Q: A phenylalanine on one of the target's helices stands out at this site, among small alanines and near a stretch of strands. The target is a DUF1902 domain-containing protein from a Nitrospirota bacterium.

Its sequence is: MSPSIKLNIVVYKEGEEWIAHCLQMDIVATGKSAKAVEDDMIALIKAQVRFAIDNGNMENVFKPAPSEIWSMIGHAKRCALRSIRPLIPHKKEFIPPVKEVEFCFA

The starting minibinder is: MSKEEKEVKEALEKAKELAKELGKSVEVDIIEKGNVVAFFISPDRKQYRPIPLKVIKNPKLLKKFKKRIGLN

How is each mutant judged?

A: Against the parent sequence, meaning the best design so far. Structures and binding effects alike are computed, not measured.

Q: What does Y48H do in the binder?

A: Binder Tyr48, on strand 3, contacts target Gln48, Phe51, Ala52 and Val61 and hydrogen-bonds to Asn57. The mutation is predicted to be strongly deleterious. No reliable bound pose emerges; histidine may be too small and polar for this patch.

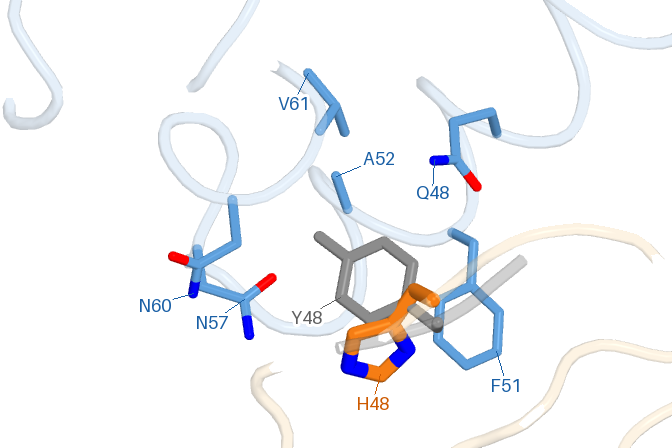
Y48H overlaid on the parent pose near target Phe51 and Asn57, with the old side chain gray, the new orange and target residues blue. In every panel, a dashed line is a polar contact in that particular model; the discussion ignores those that don't recur across predictions.

Q: And F65D?

A: Binder Phe65, on helix 3, rests against target Ile19, Val28 and Thr30. Predicted affinity falls sharply. The binder has no dependable placement, probably because a charge suits these largely nonpolar strand residues poorly.

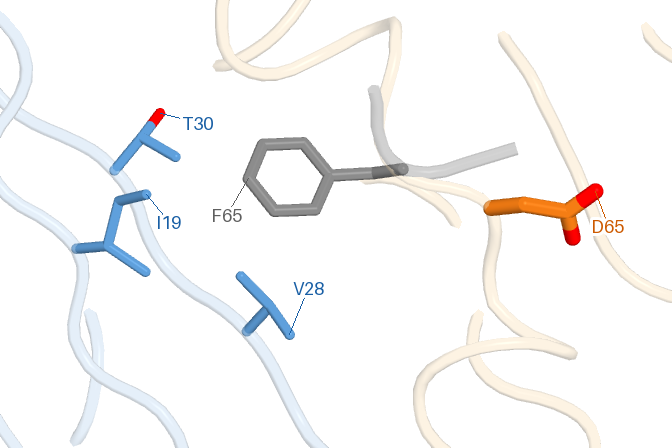
F65D overlaid on the parent pose beside target Ile19, Val28 and Thr30.

Q: What about R49Y?

A: Binder Arg49, on strand 3, forms a salt bridge with target Asp26 and bonds to its backbone, but lies near positively charged Lys63. The mutant is a better predicted binder and becomes the parent sequence. Tyrosine keeps the backbone bond and adds packing on target Ile27. That packing and reduced repulsion may outweigh the lost salt bridge.

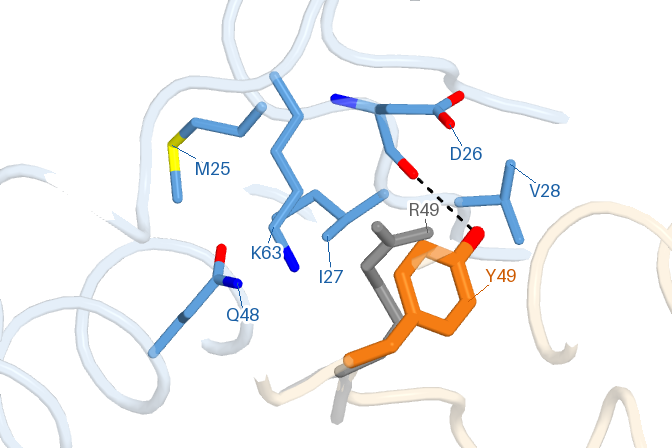
R49Y with target Asp26, Ile27 and Lys63.

Q: How does P50A fare next door?

A: Binder Pro50 nestles among target Ile27, Leu44 and Gln48. Alanine is predicted to be very damaging. The pose becomes uncertain, perhaps because the smaller residue underfills the space between the target's strand and helix.

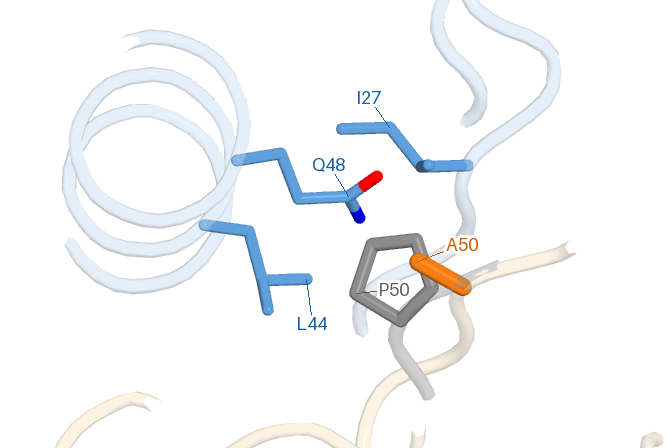
P50A with target Ile27, Leu44 and Gln48.

Q: What happens with R45I?

A: Binder Arg45, in a loop, only grazes target Asn57. The predicted effect is strongly negative, with no trustworthy pose. So faint a contact does not explain the loss.

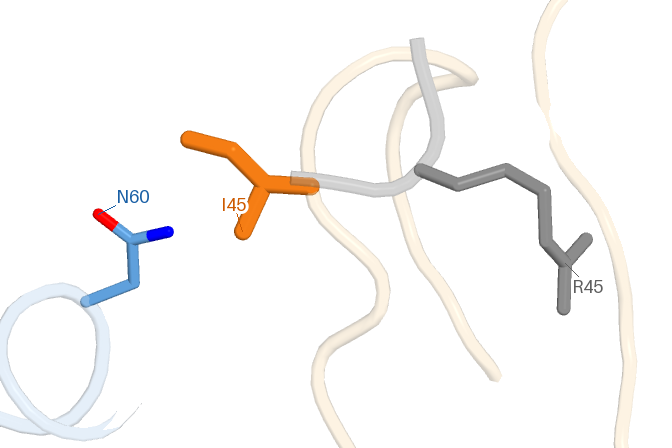
R45I overlaid on the parent pose near target Asn60.

Q: And with V37N?

A: Binder Val37, on strand 2, leans on target Leu44. This mutant is a far poorer predicted binder. Its placement is unresolved; a polar amide may disturb both the hydrophobic contact and the strand, a structure valine favors.

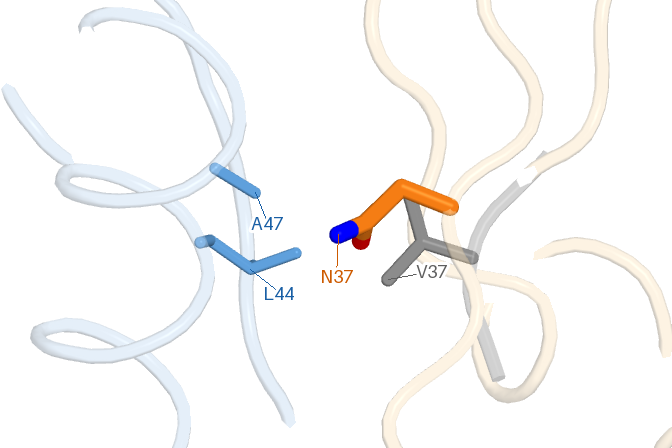
V37N with target Leu44 and Ala47.

Q: What does Y49H do?

A: Binder Tyr49 lies against target Asp26 and Ile27, bonding to the Asp26 backbone. Predicted affinity falls, so tyrosine stays. Histidine preserves the Asp26 contacts but misses Ile27, as arginine does, suggesting that the larger ring's packing matters.

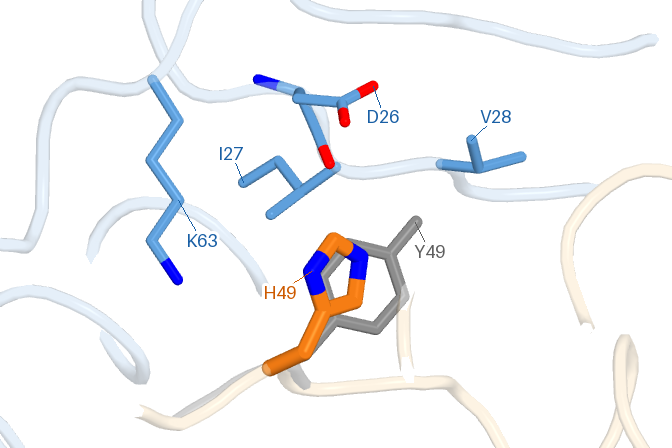
Y49H with target Asp26, Ile27 and Lys63.

Q: How about F39N together with L61R?

A: Binder Phe39, on strand 2, covers target Ala47, Gln48 and Phe51, while binder Leu61, on helix 3, meets target Ile19 and Thr30. The pair is predicted to be highly deleterious. The binder shifts, with the asparagine just brushing target Gln48 and Phe51 and the arginine lying against Gly31. Lost hydrophobic packing is a plausible cause, though neither mutation can be blamed alone.

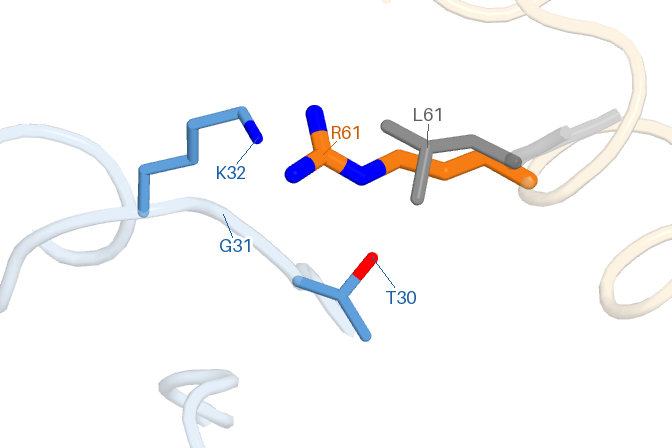
L61R near target Thr30, Gly31 and Lys32, with the parent binder overlaid on the new pose.

Q: And F39Y by itself?

A: It replaces the same ring over target Ala47, Gln48 and Phe51, and is predicted to be neutral, so the parent sequence keeps phenylalanine. Tyrosine still touches target Phe51 and hydrogen-bonds to the Ala47 backbone. Either aromatic ring apparently serves.

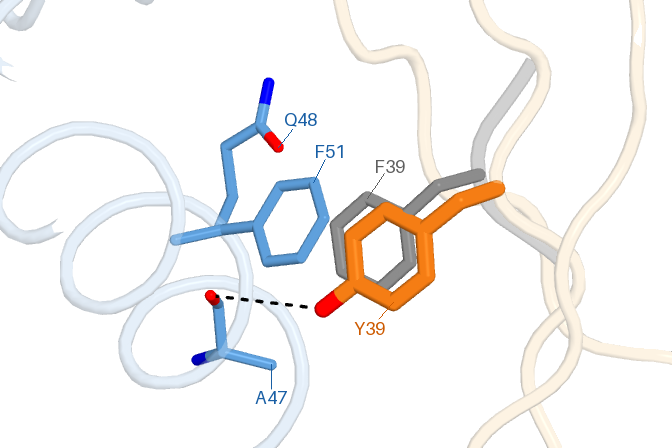
F39Y with target Ala47, Gln48 and Phe51.

Q: What comes of I31L?

A: Binder Ile31, on strand 1, sits over target Ala43 and Ala47. The predicted effect is negative. Leucine reaches both alanines too, but losses elsewhere include the salt bridge from binder Glu32 to target Lys46. Isoleucine's branching near the backbone may hold this strand in better position.

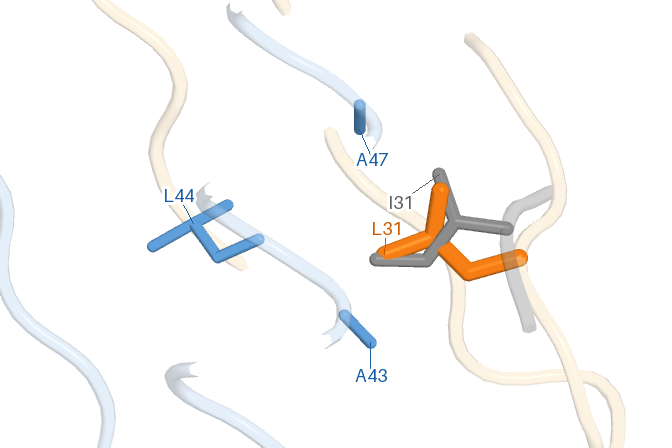
I31L with target Ala43, Leu44 and Ala47.

Q: What about P50M?

A: Binder Pro50 again starts among target Ile27, Leu44 and Gln48. Predicted affinity rises, and this mutant becomes the parent sequence. Methionine retains those partners and extends to target Ala47, although some neighboring contacts drop away. Taken with the alanine result, this suggests a space that rewards fuller nonpolar packing.

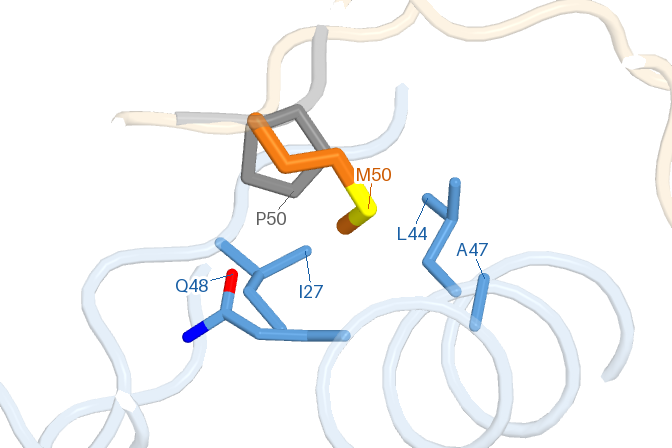
P50M with target Ile27, Leu44, Ala47 and Gln48.

Q: And P52L, along the same strand?

A: Binder Pro52 touches target Leu44. Leucine is predicted to be severely damaging. No convincing complex results; there may be too little room, or proline's rigidity may shape the backbone leading into helix 2.

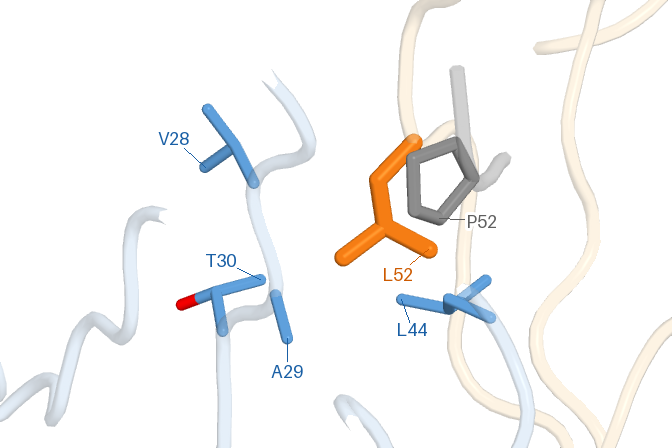
P52L overlaid on the parent pose near target Val28, Thr30 and Leu44.

Q: How do Y48F and K64Y fare together?

A: Binder Tyr48 now contacts target Phe51, Ala52, Asn57 and Asn60, with a backbone hydrogen bond to Lys63. Binder Lys64, on helix 3, scarcely reaches target Tyr12 and Glu14. The pair is predicted to be beneficial, and both enter the parent sequence.

Phenylalanine keeps the tyrosine's contacts and adds target Gln48, so the hydroxyl seems dispensable. Binder Tyr64 settles against target His21 and Pro66 and hydrogen-bonds to Asp26. That new patch may help, but the two contributions cannot be separated.

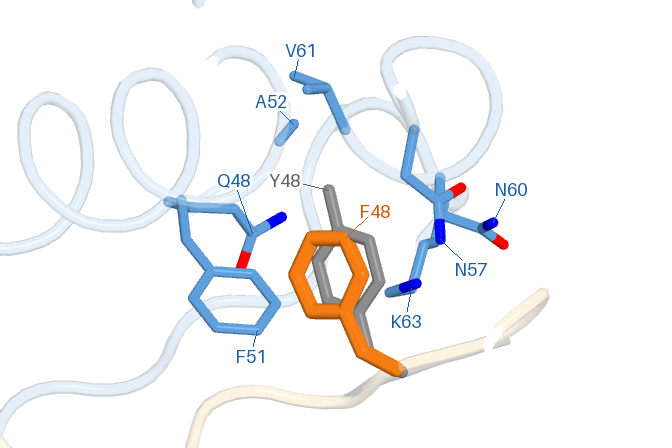
Y48F with target Gln48, Phe51, Ala52, Asn57 and Asn60.

Q: What about K33N with N58R?

A: Both lie in binder loops: Lys33 has no lasting target contact, and Asn58 hydrogen-bonds to target Glu17. Predicted affinity is about unchanged, and neither is kept. Binder Asn33 bonds to target Asp40 and touches Ala43, while binder Arg58 forms a salt bridge with target Glu17. Such polar contacts may barely repay the cost of displacing water.

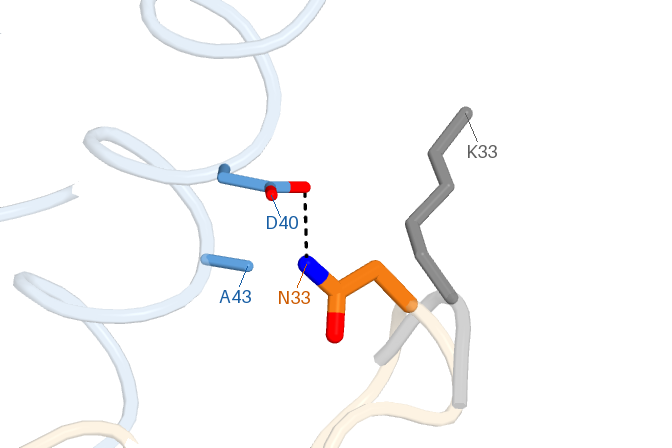
K33N with target Asp40 and Ala43.

Q: And N58R with V26I?

A: Binder Asn58 has that same bond to target Glu17, and binder Val26 makes no consistent contact. The combination is predicted to be tolerated without gain, so the parent sequence stands. The isoleucine stays off the interface, while the arginine pairs with target Glu17 and bonds to Thr30. This salt bridge again seems to add little.

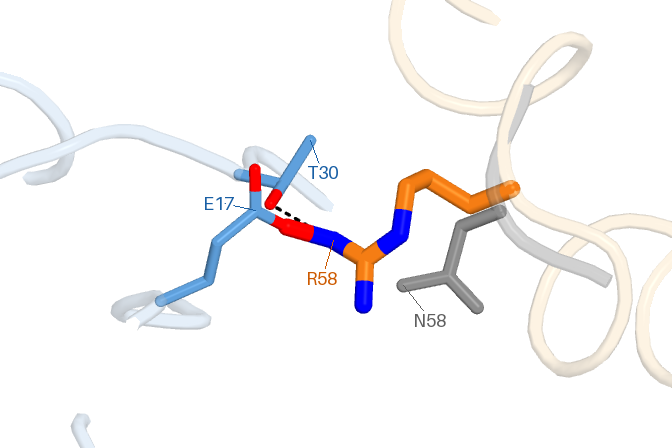
N58R with target Glu17 and Thr30.

Q: What do D29E and A38V do?

A: Binder Asp29 and Ala38, on strands 1 and 2, have no regular partners on the target. The predicted effect is neutral, and neither carries forward. The longer glutamate makes a salt bridge with target Arg50, perhaps too exposed to matter, and the valine gains no steady contact.

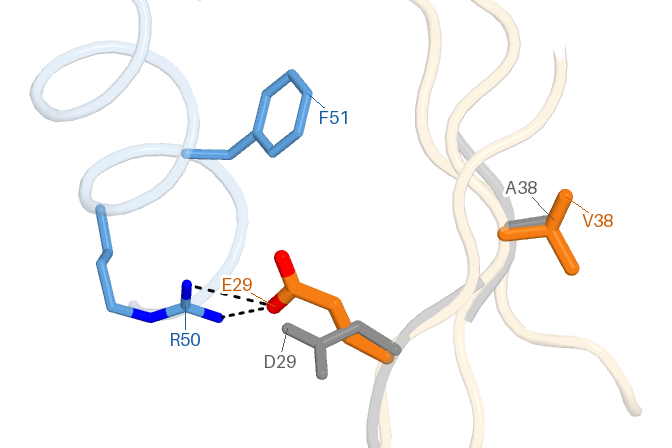
D29E and A38V with target Arg50 and Phe51.

Q: Which design comes out best overall?

A: The one carrying R49Y, P50M, Y48F and K64Y. It is a far better predicted binder than the starting design, with a confidently modelled interface.

Its sequence is: MSKEEKEVKEALEKAKELAKELGKSVEVDIIEKGNVVAFFISPDRKQFYMIPLKVIKNPKLLKYFKKRIGLN

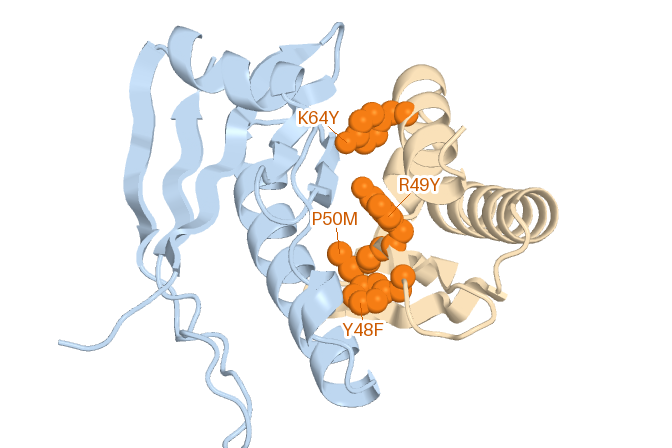
The whole final complex, with the target pale blue, the binder pale orange and side chains that differ from the start as orange spheres.

Q: So what does this target want from a binder?

A: The predictions favor a largely hydrophobic interface centered on binder strand 3. That means a six-membered aromatic ring at position 48 against target Phe51, tyrosine at 49 beside target Asp26, methionine at 50 between target Ile27 and Leu44, and proline at 52.

Around that center, they favor keeping binder Ile31, Val37 and an aromatic residue at 39 along the target helix, and binder Phe65 over target Val28. Binder Tyr64, favored in combination with Phe48, extends the interface to target His21 and Pro66. Binder Arg45 is preferred over isoleucine, for unclear reasons.

They disfavor shrinking the nonpolar contacts or making them polar or charged. Shape counts too, since leucine is a poorer predicted choice at both 31 and 52. Extra salt bridges around the edge bring no clear predicted benefit.